How does a small helical protein hold on to a sheet where greasy side chains lie among charges and polar backbone groups? Covering the nonpolar parts releases water, but any polar group buried along the way needs a new partner. This is the problem posed by a DUF4440 domain-containing protein from Bacteroidota. All structures and outcomes here come from computation, and no affinity has been measured.

The target sequence is: MKTLGFLCVTLLLFVSTVTAQNTVSPEDQSKIKQLIADETRAFYAKDYETWMTLYRQTPQTYFAQYEKGQLIVKDGWDALSSWATTWFNEGKKGAKPTFAREKTNFRKVNPTYVWVTFKQIKTLDGKKETSQELRIVELIKGEWKMVNHTSMPASTSSVKEELPISEKDKKPSAKSEKKQK

The starting binder, 68 residues long, is: DDDDDDDADRDERRFKAHIRAAIAKAVRASYKKGMSDESLREYAKEAFELFGGLDESELEAVLASALS

Predicted starting complex, target first:
Amino acid sequence: MKTLGFLCVTLLLFVSTVTAQNTVSPEDQSKIKQLIADETRAFYAKDYETWMTLYRQTPQTYFAQYEKGQLIVKDGWDALSSWATTWFNEGKKGAKPTFAREKTNFRKVNPTYVWVTFKQIKTLDGKKETSQELRIVELIKGEWKMVNHTSMPASTSSVKEELPISEKDKKPSAKSEKKQK
Amino acid sequence: DDDDDDDADRDERRFKAHIRAAIAKAVRASYKKGMSDESLREYAKEAFELFGGLDESELEAVLASALS
Repeated sequence: MKTLGFLCVTLLLFVSTVTAQNTVSPEDQSKIKQLIADETRAFYAKDYETWMTLYRQTPQTYFAQYEKGQLIVKDGWDALSSWATTWFNEGKKGAKPTFAREKTNFRKVNPTYVWVTFKQIKTLDGKKETSQELRIVELIKGEWKMVNHTSMPASTSSVKEELPISEKDKKPSAKSEKKQK
Repeated sequence: DDDDDDDADRDERRFKAHIRAAIAKAVRASYKKGMSDESLREYAKEAFELFGGLDESELEAVLASALS
């Protein structure tokens, strides 16, 4: 007695494979992370010559960041570089904050154009500031360049609590000396 | 609701305006790079959510502007 039976496993392997094709390679992730770190370091070190080389210098370039209580928004390289020639040449040079970046997420538009989001923690002289970050980077002639730099202080309830705006600024009215009895 | 809430509201409006503009510019550029409408919506929505959100009408306005 001989019996030949073949059982086909109908379990399809389809479920997971497609999404992996849209990922940014580990090599490109590493290069892009380096670009992000270099751009931020050069900005706070007031190193304009290095900083400007990290950008795509076209009308598509966008920069927005809160700095020292002022929202800086520059749409296009002409506006950005015009502002930068003043800002980088004034103030304290050589500031060296440190940065931690968490939850970095890469979203590939195509092989040469990538969206990056992350949480950034800046530490300077023991003070920490948290921000939400968007970067858009483009591979141009073999080098990744910044196209969009958008930074915003963390938008949470804790931001409003950490800025006790009214409580400290209303002291003047409390100092009236001539209290009548 | 007090004196300092006016400044905080102004700053929040400015934050949301620059986020909206940044994402609109990114969406427009990505569309020109061949990204599908569906992927653009997904990317834009996730970016808005990261930054504390914009409502659905603002997201649709950004997409309409970027795709025009």

The binder meets the target mainly through its first two helices and the loop between them. Each candidate is compared with the working design, the best so far. Substitutions always refer to the binder.

We begin with p.Met35Phe, and the predicted verdict is an impaired binder. Both side chains reach from the connecting loop to the target's Val109, but the binder shifts with phenylalanine. A rigid ring may fit here less easily than flexible methionine.

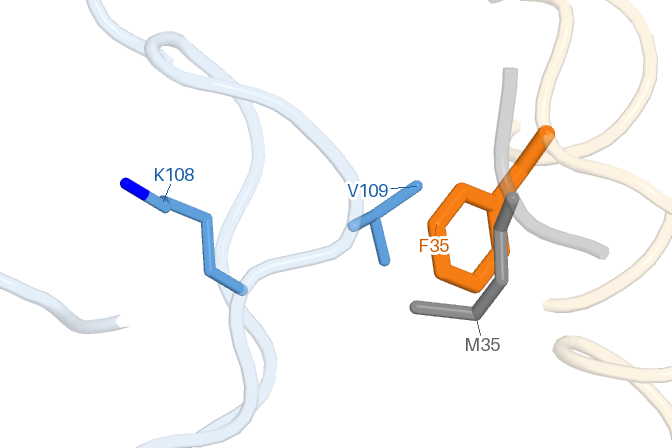
p.Met35Phe beside target Lys108 and Val109, with the old side chain gray, the new one orange and target residues blue. In every panel, a dashed line is a polar contact in that particular model; the text goes by what most predictions agree on, which may be fewer bonds.

As far as predicted binding goes, p.Asp4Thr with p.Leu50Ile is neutral. Position 4, in helix 1, has no lasting target contact either way. In helix 2, isoleucine keeps leucine's contact with the target's Thr117 and adds Gln132, a conservative exchange with no evident benefit.

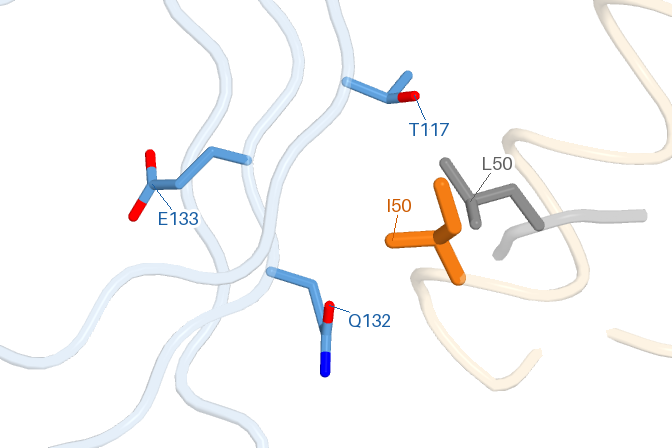
p.Leu50Ile near target Thr117, Gln132 and Glu133.

Under p.Tyr43Gln, the interface is expected to weaken. From helix 2, tyrosine lies against the target's Arg107, Lys108 and Trp115 and hydrogen-bonds to the Lys108 backbone. Glutamine loses both interactions with Lys108, and the binder moves. It probably lacks the reach and flat surface that let tyrosine do both jobs.

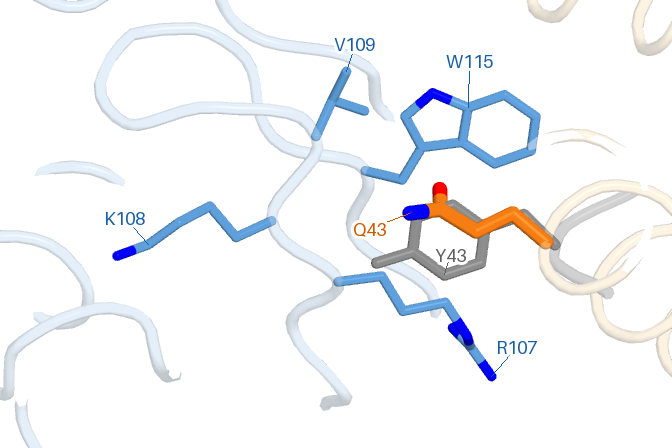
p.Tyr43Gln with target Arg107, Lys108, Val109 and Trp115.

For p.Ser30Arg with p.Leu50Phe, the predicted verdict is a severely impaired binder. Ser30 in helix 1 had hydrogen-bonded to the target's Trp115 and touched Val109, while Leu50 rested on Thr117. The candidate cannot be placed reliably at all. Crowding by the larger side chains is plausible, but neither can be singled out.

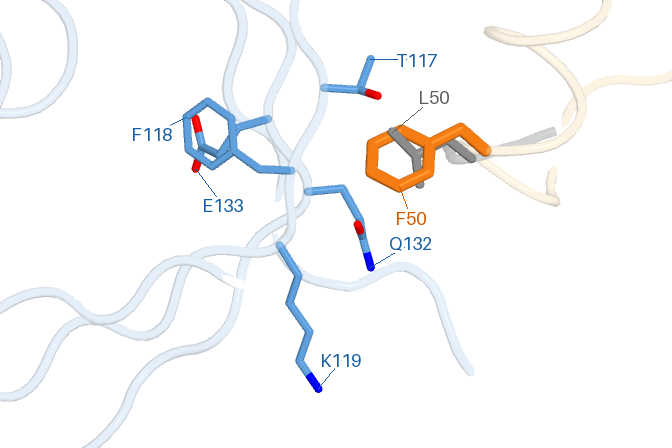
p.Leu50Phe laid onto the earlier design's pose, near target Thr117, Phe118, Lys119, Gln132 and Glu133.

In the model, p.Asp2Arg is neutral for binding. Neither side chain at this N-terminal loop position engages the target, so the reversed charge presumably faces water. A contact between binder Ala29 and target Tyr113 lapses without apparent cost.

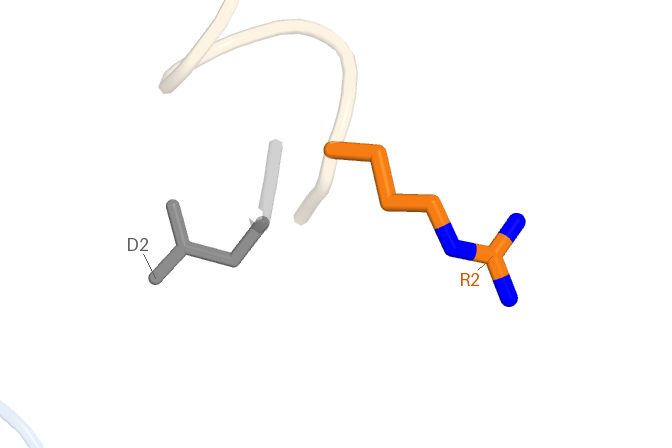
p.Asp2Arg, with the old binder laid onto the new pose and no target residue close enough to draw.

With p.Asp2Asn, the predicted interface is neither stronger nor weaker. Asparagine also stays clear of the target, so negative, positive and uncharged residues all seem acceptable here.

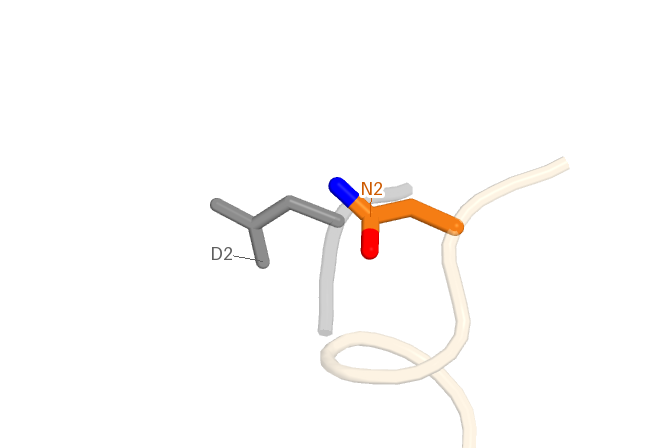
p.Asp2Asn, with the old binder laid onto the new pose and no target residue within drawing range.

Next comes p.Phe15Leu, predicted to give an equivalent binder. In helix 1, phenylalanine covers the target's Tyr66, Met152 and Pro153. Leucine trades Pro153 for Leu71 and keeps the others, suggesting that this patch does not require a ring.

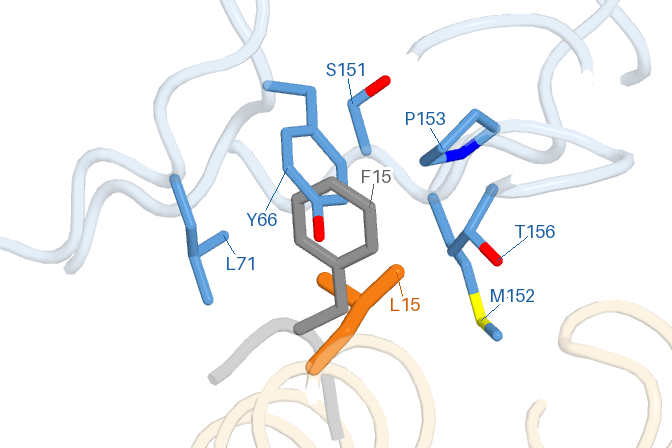
p.Phe15Leu among target Tyr66, Leu71, Met152 and Pro153.

The pair p.Ala26Ile and p.Phe51Gln is detrimental to predicted binding. In helix 1, isoleucine adds the target's Leu134 and Asn148 to alanine's partners, Trp115 and Ile136. In helix 2, glutamine keeps Gln132 and Met152 but loses phenylalanine's contacts with Glu133 and Leu134. The binder shifts, and its Ala22, Val27 and Ala29 lose contacts. Either added bulk at 26 or lost hydrophobic surface at 51 could be responsible.

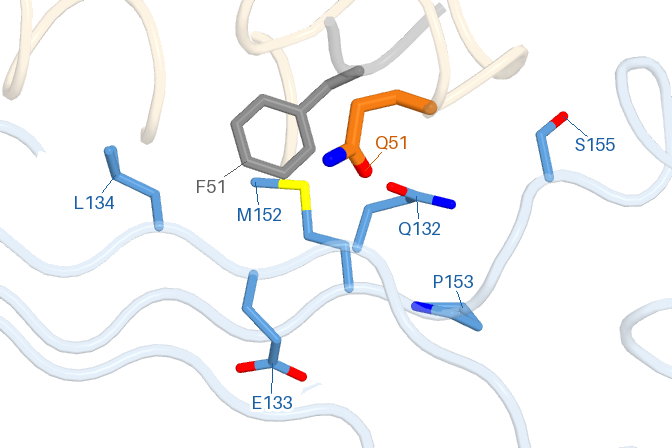
p.Phe51Gln near target Gln132, Glu133, Leu134 and Met152.

Under p.Phe15His, the interface is predicted to strengthen. Histidine retains phenylalanine's three target partners, adds Thr156 and hydrogen-bonds to Tyr66. A ring that both packs and bonds may suit this partly polar patch, offering something leucine could not. The binder also resettles, bringing its Phe51 onto target Thr150 and drawing its Lys25 away from target Pro59 and Gln60, so the benefit need not be local. This becomes the working design.

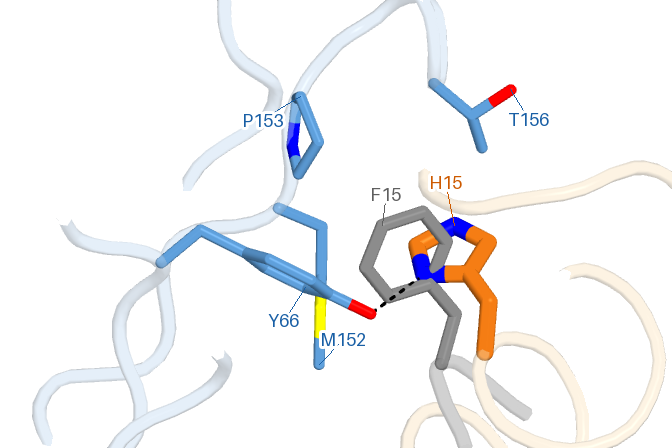
p.Phe15His with target Tyr66, Met152, Pro153 and Thr156.

For p.Lys25Ala with p.Ala29Gln, both in helix 1, the predicted verdict is an improved binder. Ala25 gives up lysine's salt bridge to the target's Asp75 but still touches Tyr62. Where Ala29 only grazed Tyr113, Gln29 hydrogen-bonds to the target's Asn148 and to the backbones of Gln60 and Val147, with a further backbone-mediated bond to Tyr113. An amide both donates and accepts hydrogen bonds, which plausibly suits this polar spot, though neither substitution is tested alone.

As the binder moves, its His18 gains contacts with target Ala64 and Tyr66 and a bond to the Ser151 backbone, while its His15 lets go of Tyr66. Both substitutions join the working design.

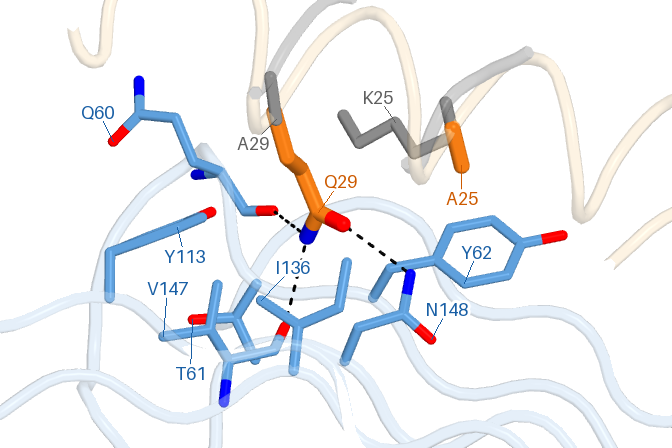
p.Ala29Gln and p.Lys25Ala near target Gln60, Tyr62, Tyr113, Val147 and Asn148.

The model finds p.Lys33Arg detrimental to binding. In the connecting loop, arginine keeps lysine's salt bridge to the target's Glu138 and its contact with Tyr113. However, a backbone hydrogen bond to Asn110 disappears, the charge now sits near the target's positive Arg56, and binder His18 loses its new contacts. Preserving charge is apparently not enough when the shape changes.

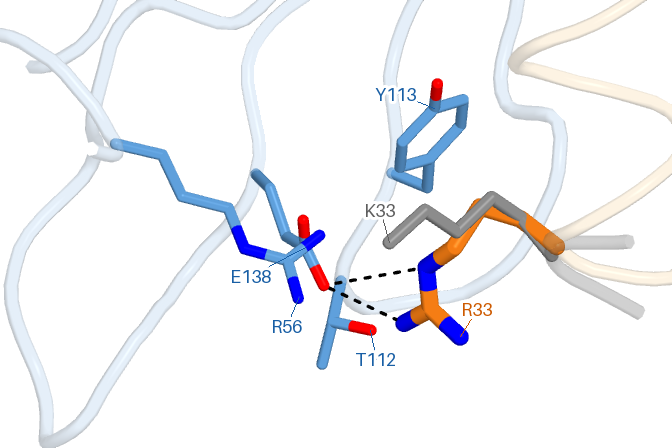
p.Lys33Arg, with the old binder laid onto the new pose, near target Arg56, Tyr113 and Glu138.

Under p.Asp3Pro with p.Ser30Thr, the predicted interface is about as strong as before. Position 3, at the start of helix 1, stays off the target. Threonine keeps serine's hydrogen bond to the target's Trp115 and also touches Val109 and Tyr113. The extra methyl group seems to fit without helping.

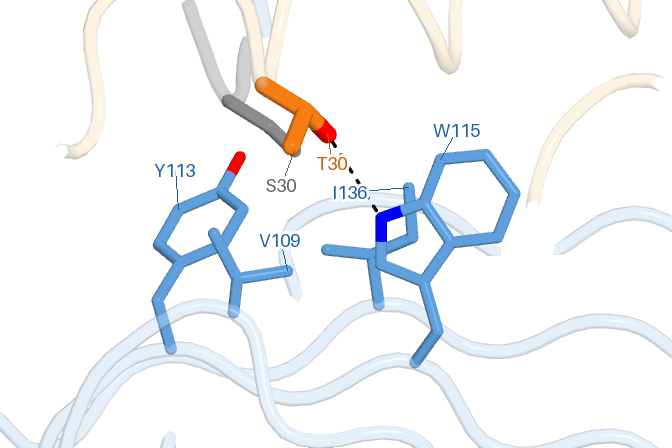
p.Ser30Thr with target Val109, Tyr113, Trp115 and Ile136.

For p.Glu12Gln, the prediction is an impaired binder. Neither residue at this helix 1 position holds a steady target contact, so local contacts do not explain the result. Binder His18 loses target Ala64 and Ser151, hinting at an indirect effect.

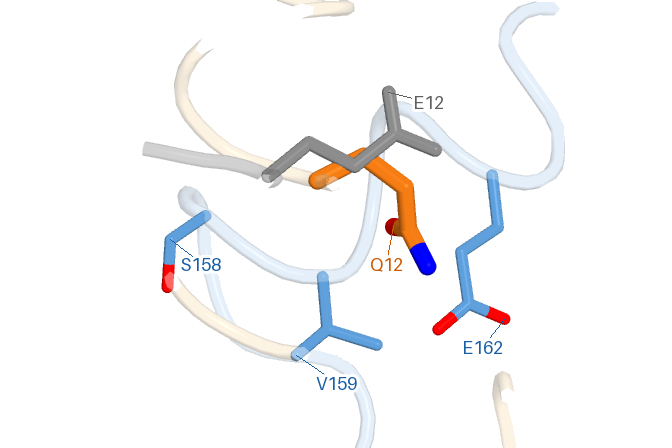
p.Glu12Gln with target Ser158, Val159 and Glu162.

Combining p.Glu12Gln with p.Leu50His is detrimental to predicted binding. Gln12 again finds no partner. His50 keeps leucine's contacts with the target's Thr117 and Gln132 and adds hydrogen bonds to the Phe118 and Glu133 backbones, yet binder His18 loses its recent gains. Since p.Glu12Gln is unfavorable alone, histidine need not be the cause.

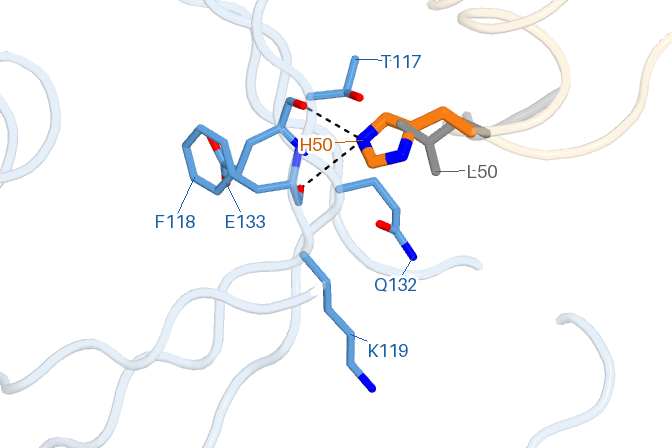
p.Leu50His near target Thr117, Phe118, Gln132 and Glu133.

With p.Ser30Thr and p.Leu50His, the interface is expected to be neither stronger nor weaker. Thr30 behaves as before, but in a shifted pose His50 touches only the target's Gln132, so its backbone bonds are not dependable. Binder His18 loses the same contacts again, a warning that their loss does not by itself decide an outcome.

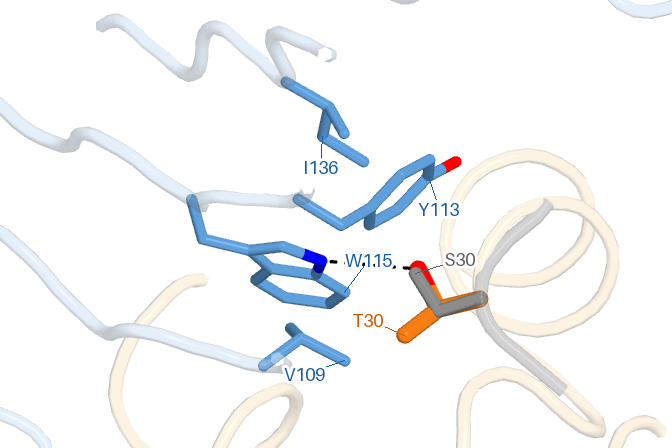
p.Ser30Thr, in the candidate also carrying p.Leu50His, near target Val109, Tyr113 and Trp115.

The predicted verdict on p.Glu46Gln is an impaired binder. From helix 2, glutamate forms a salt bridge with the target's Arg107. Glutamine, nearly identical in shape, still touches and hydrogen-bonds to that arginine, which suggests that the charge itself matters.

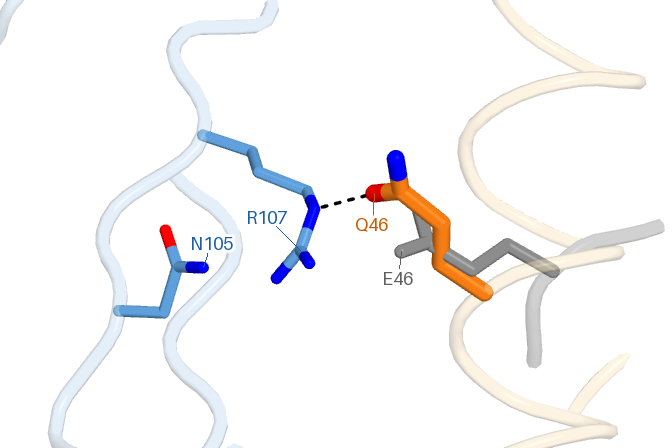
p.Glu46Gln beside target Asn105 and Arg107.

For modelled binding, p.Glu46Arg is detrimental. The salt bridge gives way to two neighboring positive charges, and the binder shifts, loosening its His15 and His18. Both replacements at 46 are consistent with the target's Arg107 preferring an acidic partner.

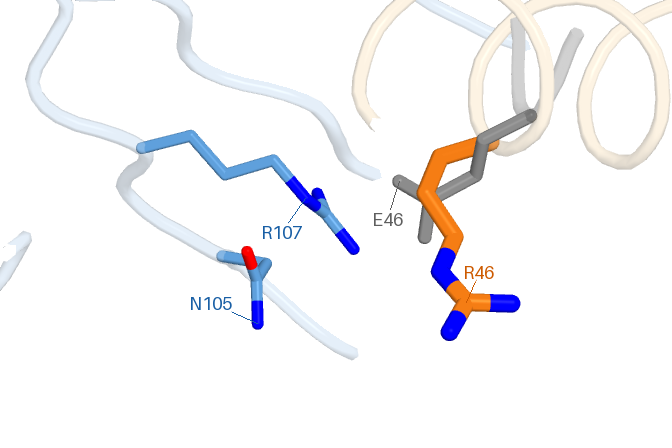
p.Glu46Arg beside target Asn105 and Arg107.

The best design overall carries p.Phe15His, p.Lys25Ala and p.Ala29Gln. It is predicted to bind far better than the start, with a confidently modelled interface.

Its sequence is: DDDDDDDADRDERRHKAHIRAAIAAAVRQSYKKGMSDESLREYAKEAFELFGGLDESELEAVLASALS

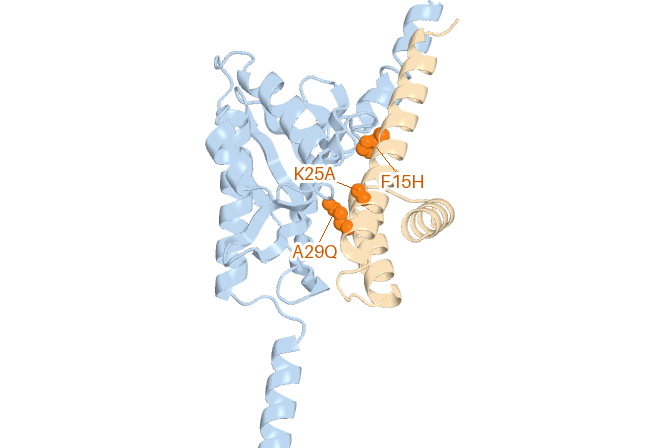
The final complex, with the target pale blue, the binder pale orange and side chains that differ from the start as orange spheres.

The predictions favor a binder that covers the sheet while pairing with its polar groups. Along helix 1, that means histidine at 15 against the target's Met152 and Pro153, and alanine at 25 together with a glutamine at 29 that bonds to target Asn148 and nearby backbone. Binder His18, never varied, adds packing and a bond to the target's Ser151 backbone. Around the target's Trp115, the favored designs keep alanine at 26, a small hydroxyl side chain at 30 and tyrosine at 43.

In the loop, the models prefer lysine at 33 for target Glu138 and flexible methionine at 35 for Val109. In helix 2, they favor an acid at 46 facing target Arg107 and retain phenylalanine at 51 over Leu134 and Met152. Position 50 tolerates some variation, and the N-terminal substitutions offer no predicted gain.

The predictions argue against arginine at 33, a rigid ring at 35, glutamine at 43 and removing the negative charge at 46 or, less explicably, at 12. They also disfavor enlarging 30 and 50 together, or pairing a bulkier 26 with a polar 51.